The surface this binder covers on bacterial gluconokinase is mostly helical. It offers a stretch of small alanine and threonine side chains, with a proline and a lysine toward one end, and beside it lie a short helix, a loop and part of a strand.

Target sequence: MQYKTIIVMGVSGVGKTSVARGLAAKLDGVYLEADDLHPPANVAAMSQGKPLTDEMRAPWLKAVATAIAAQKATTPEQPAVTACSALKRNYRDVIRGALPDAVFVHLIGDKDLIAQRMVARTNHFMPVTLLQSQLSILEPLAQDEAHFCVDVAGSHAEVLDAAVASLTS

The binder is a 66-residue minibinder that lays two helices across this surface.

Starting sequence: QKRMTRRQQRRFDALLARFGAEYEAERQERERRGGFTAEDARRWDAAQRQAAEVLYRWFYRRFVLQ

All structures and outcomes here are computed by a structure prediction model rather than measured, so real binding may differ. Each mutant is made from, and compared with, the best design so far, called the baseline.

## Ala51→Asn

How does Ala51→Asn affect this binder compared with the baseline? The mutant probably underperforms it. Ala51, on the binder's second helix, rests against the target's Pro59, and with asparagine there the binder cannot be placed reliably. A larger, polar side chain may be hard to accommodate in these surroundings. Alanine stays.

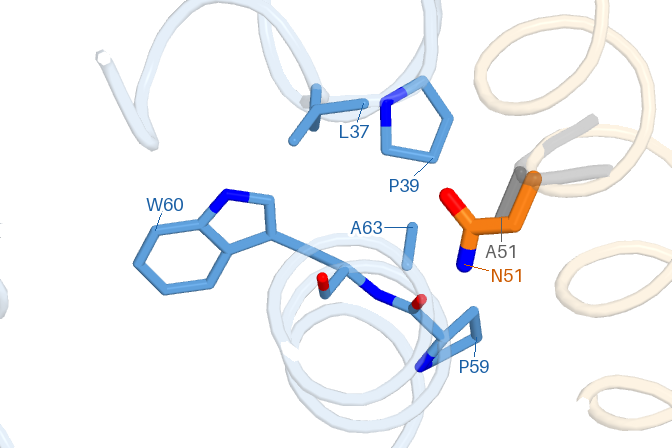
Ala51→Asn near the target's Pro59, Trp60 and Ala63, with the old side chain in gray, the new one in orange and target residues in blue. Throughout, dashed lines are the polar contacts of just the one model drawn; a bond that most other predictions lack is treated as absent in the text.

## Gln50→Met

Weaker or stronger: the binder with Gln50→Met? Weaker, by prediction. Gln50 on the second helix lies against Pro39 in a target loop. Methionine has a similar reach but lacks the polar amide, which may suit this edge of the site better. The mutant has no dependable modelled position against which to check that idea.

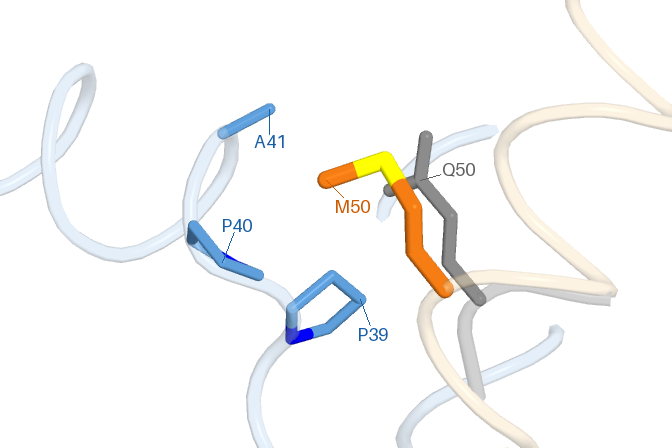
Gln50→Met beside the target's Pro39, Pro40 and Ala41.

## Val54→Glu

Could Val54→Glu weaken the interaction with the target? Yes, it is predicted to. Val54 on the second helix makes a nonpolar contact with the target's Leu37, whereas the mutant finds no convincing fit. A carboxylate pressed against leucine would presumably shed water without gaining a partner for its charge.

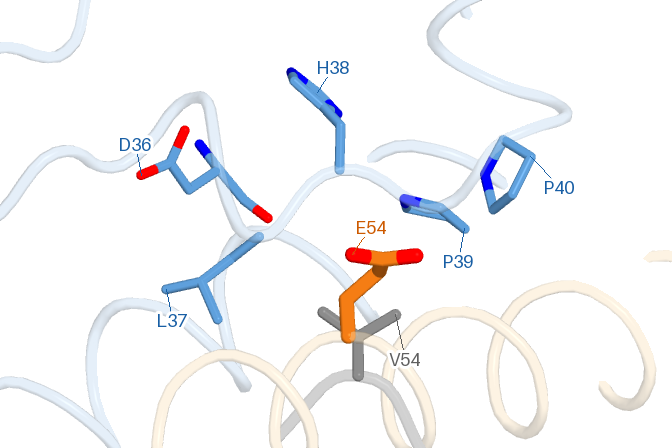
Val54→Glu with the target's Asp36, Leu37 and Pro39.

## Arg18→Ile + Glu26→Arg

What happens to binding when the binder carries Arg18→Ile + Glu26→Arg? It is expected to deteriorate. On the first helix, Arg18 hydrogen-bonds to the backbone of the target's Ala98, and Glu26 forms a salt bridge with the target's Lys62.

Isoleucine's side chain cannot make that hydrogen bond, and arginine at position 26 would face a like charge. Either could hurt, but the replacements come together and the mutant's placement is uncertain.

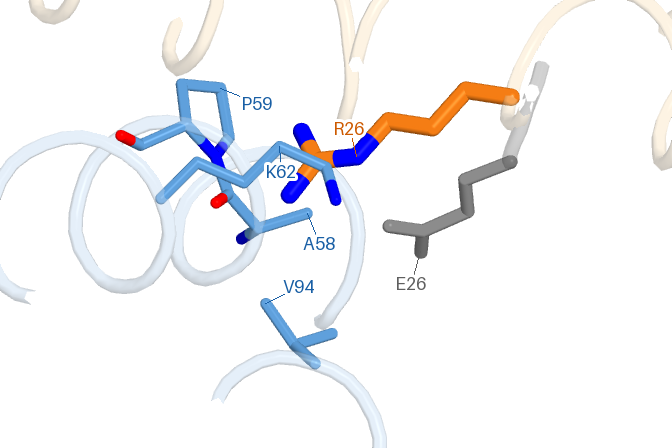
Glu26→Arg near the target's Pro59, Lys62 and Val94.

## Arg62→Gln + Phe63→Asn

Can you tell whether binding gets worse or better with Arg62→Gln + Phe63→Asn? Worse, the prediction says. Near the end of the binder's second helix, Arg62 hydrogen-bonds to the target's Gln71 and Phe63 leans on the target's Thr74. No trustworthy arrangement emerges for the mutant. Shorter reach at one position, lost aromatic surface at the other, or both may be responsible.

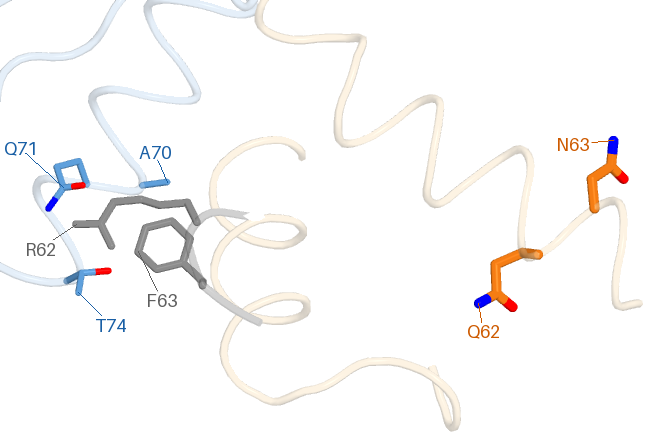
Arg62→Gln + Phe63→Asn alongside the target's Ala70, Gln71 and Thr74.

## Glu26→Leu + Val54→Leu

How does the binder with Glu26→Leu + Val54→Leu compare with the baseline? It probably falls short. Leucine at position 26 gives up the charge that pairs with the target's Lys62. At position 54 it stays nonpolar but adds bulk where valine meets the target's Leu37. The mutant's docking is unresolved, and neither replacement can be singled out.

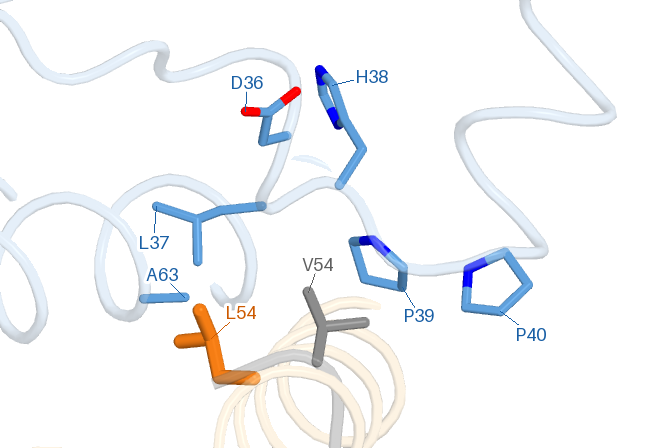
Val54→Leu among the target's Leu37, Pro39 and Ala63.

## Glu22→Leu

Is the binder weaker or stronger with Glu22→Leu? Much stronger, by prediction. Glu22 on the first helix touches the target's Ala98. Leucine keeps that contact and also settles against the target's Lys62.

Lysine carries its charge at the tip of a long hydrocarbon stem, so it can be a partner for nonpolar groups too. The space between that stem and an alanine plausibly suits leucine better than a carboxylate. This mutant becomes the baseline.

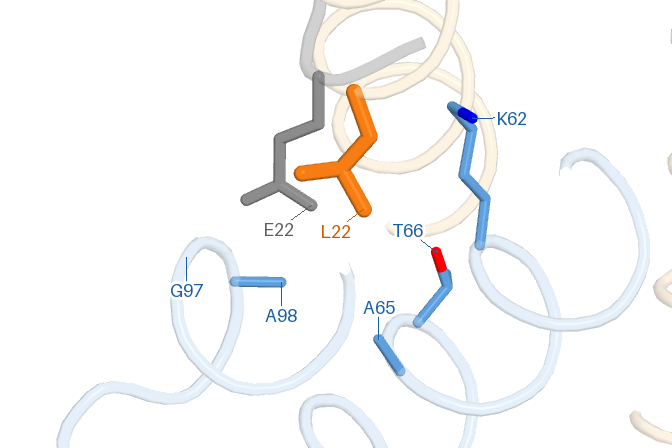
Glu22→Leu with the target's Lys62, Thr66 and Ala98.

## Leu22→Asn

Could Leu22→Asn weaken the interaction? Yes, the modelled interaction is far weaker. Leucine spans the target's Lys62 and Ala98, while the shorter, polar asparagine leaves the binder without a clear position. Both polar residues seen at binder position 22 trail leucine, which suggests that nonpolar packing is what counts there. Leu22 stays.

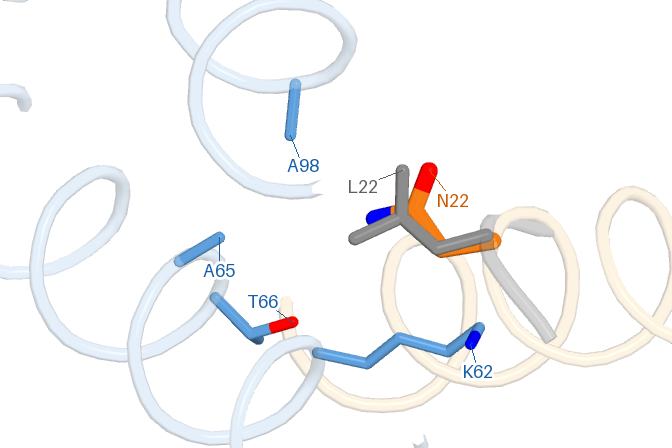
Leu22→Asn near the target's Lys62, Ala65 and Ala98.

## Arg11→Tyr

What becomes of binding when the binder carries Arg11→Tyr? It is predicted to decline. Arg11 on the first helix hydrogen-bonds to the target's Thr74, and tyrosine does too, so the local contacts do not explain the result. Farther off, the binder's Ala51 loses touch with the target's Pro59, perhaps because the ring alters how the helices sit. Arginine is kept.

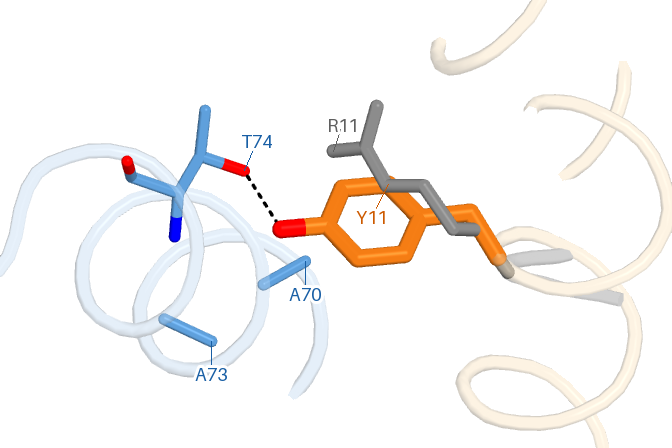
Arg11→Tyr beside the target's Ala70, Ala73 and Thr74.

## Phe19→Leu

Would you say binding gets worse or better with Phe19→Leu? Far better, according to the prediction. Phe19 on the first helix contacts the target's Lys62, Ala63 and Thr66, of which leucine keeps only Lys62. Elsewhere, the binder's Val54 gains the target's Pro39, and its Leu55 gains the target's Ala67. Meanwhile, binder Arg18 loses its hydrogen bond to target Ala98, and binder Trp58 parts from target Leu32.

These trades do not obviously account for so large a gain. One reading is that a smaller side chain lets the helices seat more comfortably. Leu19 joins Leu22 in the baseline.

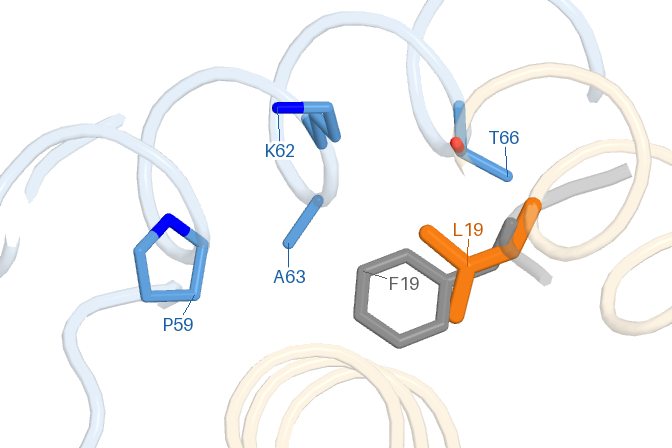
Phe19→Leu facing the target's Lys62, Ala63 and Thr66.

## Tyr23→Gln + Ala47→Arg

How does Tyr23→Gln + Ala47→Arg affect the binder relative to the baseline? The mutant probably underperforms by a wide margin. Tyr23 on the first helix lies along the target's Lys62, and Ala47 on the second meets the target's Pro59. The mutant, which cannot be docked with confidence, loses an aromatic ring and may bring a positive charge near that lysine. Either could be costly.

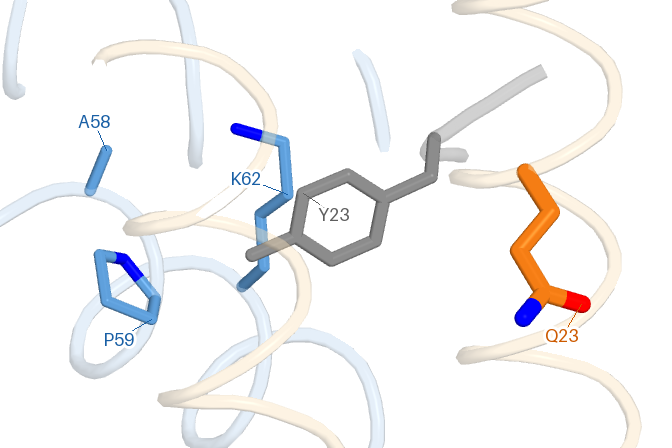
Tyr23→Gln near the target's Ala58, Pro59 and Lys62.

## Ala47→Glu

Weaker or stronger: the binder with Ala47→Glu? Much weaker, as modelled. Alanine sits against the target's Pro59, but glutamate makes no lasting contact with the target, and the binder shifts position. With the rest of this baseline unchanged, a small packing contact seems to be traded for a charge that finds no partner. The baseline stands.

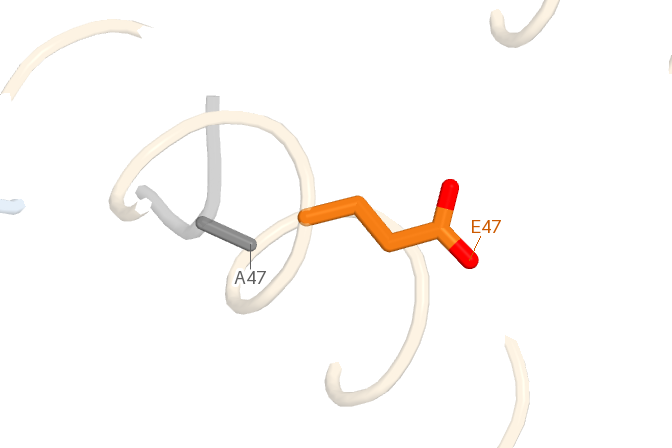
A close view of the binder's Ala47→Glu replacement.

## Leu15→Trp + Glu26→Tyr

Could Leu15→Trp + Glu26→Tyr weaken the interaction? Yes, a large loss is expected. On the first helix, Leu15 touches the target's Thr66 and Glu26 pairs with the target's Lys62. Tryptophan may be too bulky against the target helix, and tyrosine cannot keep the salt bridge. The mutant has no reliable bound arrangement, and the two effects cannot be separated.

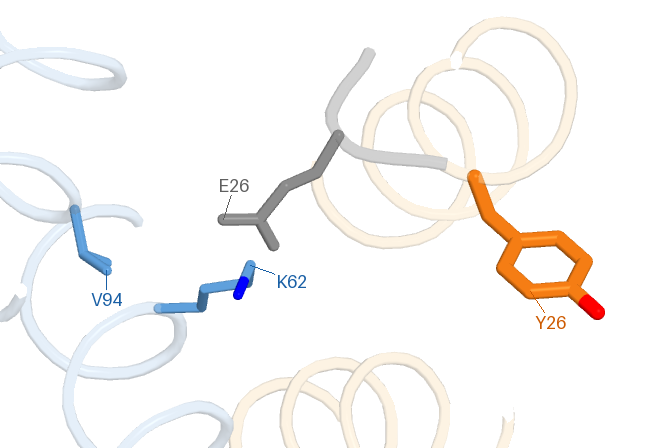
Glu26→Tyr with the target's Lys62 and Val94.

## Tyr23→Phe + Ala51→Glu

What happens to binding with Tyr23→Phe + Ala51→Glu? It is predicted to deteriorate sharply. In the baseline, Tyr23 contacts the target's Lys62 and Ala51 the target's Pro59, but where the mutant sits is unclear. Removing a hydroxyl looks milder than pushing a charge against proline, yet this pair alone cannot tell us which matters more.

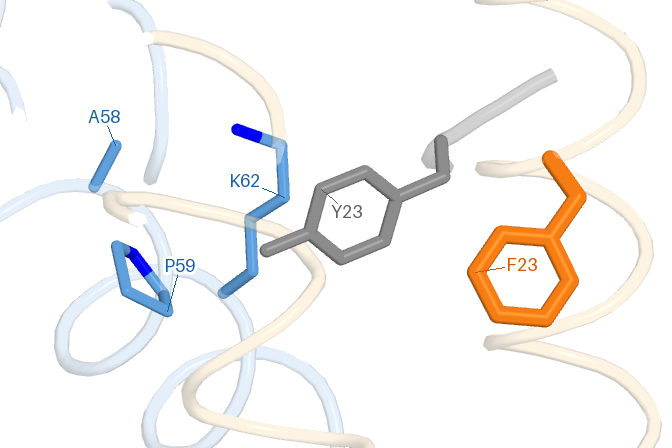
Tyr23→Phe beside the target's Ala58, Pro59 and Lys62.

## Ala47→Glu + Ala51→Asn

Can you tell whether binding gets worse or better with Ala47→Glu + Ala51→Asn? Better, the prediction says. Both second-helix alanines touch the target's Pro59, and both new residues continue to do so. Glu47 adds a salt bridge to the target's Lys62, and Asn51 hydrogen-bonds to the backbone of that proline. Farther along, binder Trp58 regains target Leu32 and binder Arg62 hydrogen-bonds to the backbone of target Tyr31, while binder Leu19 leaves target Lys62.

Recall that each replacement fares worse alone, although Asn51 is tested singly only in the starting design. Perhaps asparagine anchors the helix where glutamate can reach the lysine. Both pass into the baseline.

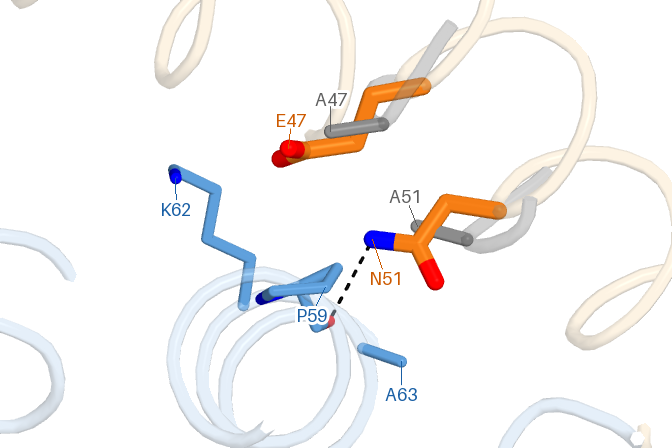
Ala47→Glu + Ala51→Asn with the target's Pro59, Lys62 and Ala63.

## Arg18→Tyr + Tyr23→Gln

How does the binder with Arg18→Tyr + Tyr23→Gln measure up to the baseline? It probably falls far below it. On the first helix, Arg18 now rests on the target's Ala69, and Tyr23 still lies against the target's Lys62. The mutant yields no credible placement. Both mutants containing Gln23 do badly, which casts suspicion on it, though neither isolates it.

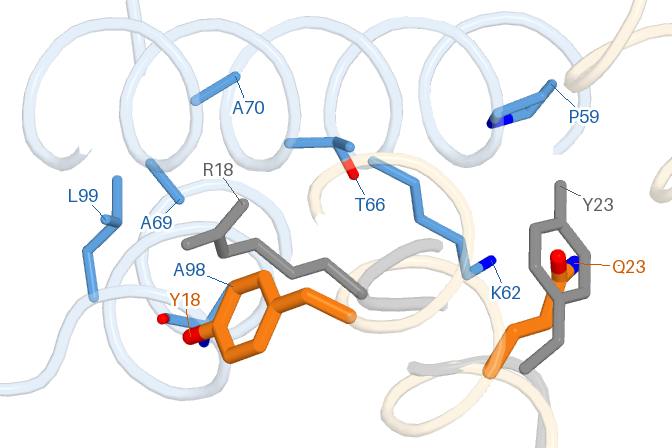
Arg18→Tyr + Tyr23→Gln near the target's Lys62, Ala69 and Ala98.

## Tyr23→Phe

Is the binder weaker or stronger with Tyr23→Phe alone? Far weaker, by prediction. Phenylalanine keeps the ring that tyrosine lays against the target's Lys62, yet the binder no longer has a well-defined position. The hydroxyl therefore appears to matter, although it shows no hydrogen bond to the target and the contacts do not say why. Tyr23 stays.

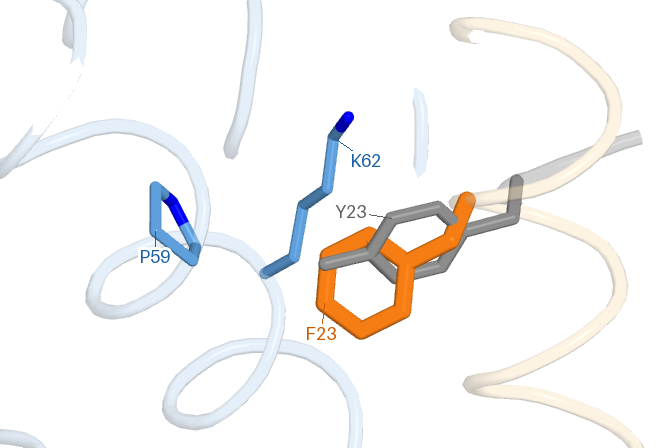
Tyr23→Phe next to the target's Pro59 and Lys62.

## What does this target want?

The best design overall carries Phe19→Leu + Glu22→Leu + Ala47→Glu + Ala51→Asn. It is predicted to bind far better than the starting design, and its interface is modelled with confidence.

Final sequence: QKRMTRRQQRRFDALLARLGALYEAERQERERRGGFTAEDARRWDAEQRQNAEVLYRWFYRRFVLQ

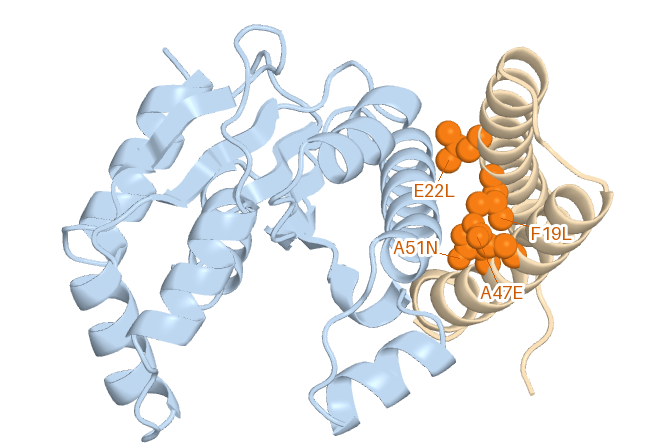
The whole final complex, with the target in pale blue, the binder in pale orange and the side chains that differ from the start as orange spheres.

The predictions favor a binder that surrounds the target's Lys62, packing against it with Leu22 and Tyr23 and meeting its charge with Glu26 and Glu47. Glu47 is favored only in company with Asn51, which bonds to the backbone of the target's Pro59. At binder position 19, leucine is preferred to phenylalanine, even though it ends up without a direct contact.

The rest of the modelled interface is largely nonpolar. The binder's Leu15 and Leu55 cover the alanine-rich target helix around Thr66, and its Val54 and Trp58 cover the target's Leu32, Leu37 and Pro39. Long polar side chains complete the site, with binder Arg18 on target Ala69, binder Gln50 on target Pro39, and binder Arg62 bonding to target Tyr31 and Gln71.

On the binder, the predictions argue against glutamate or asparagine at position 22, loss of the hydroxyl at 23, glutamate at 54, methionine at 50 and tyrosine at 11. They also lean against giving up the negative charge at 26, though that evidence comes only from paired replacements.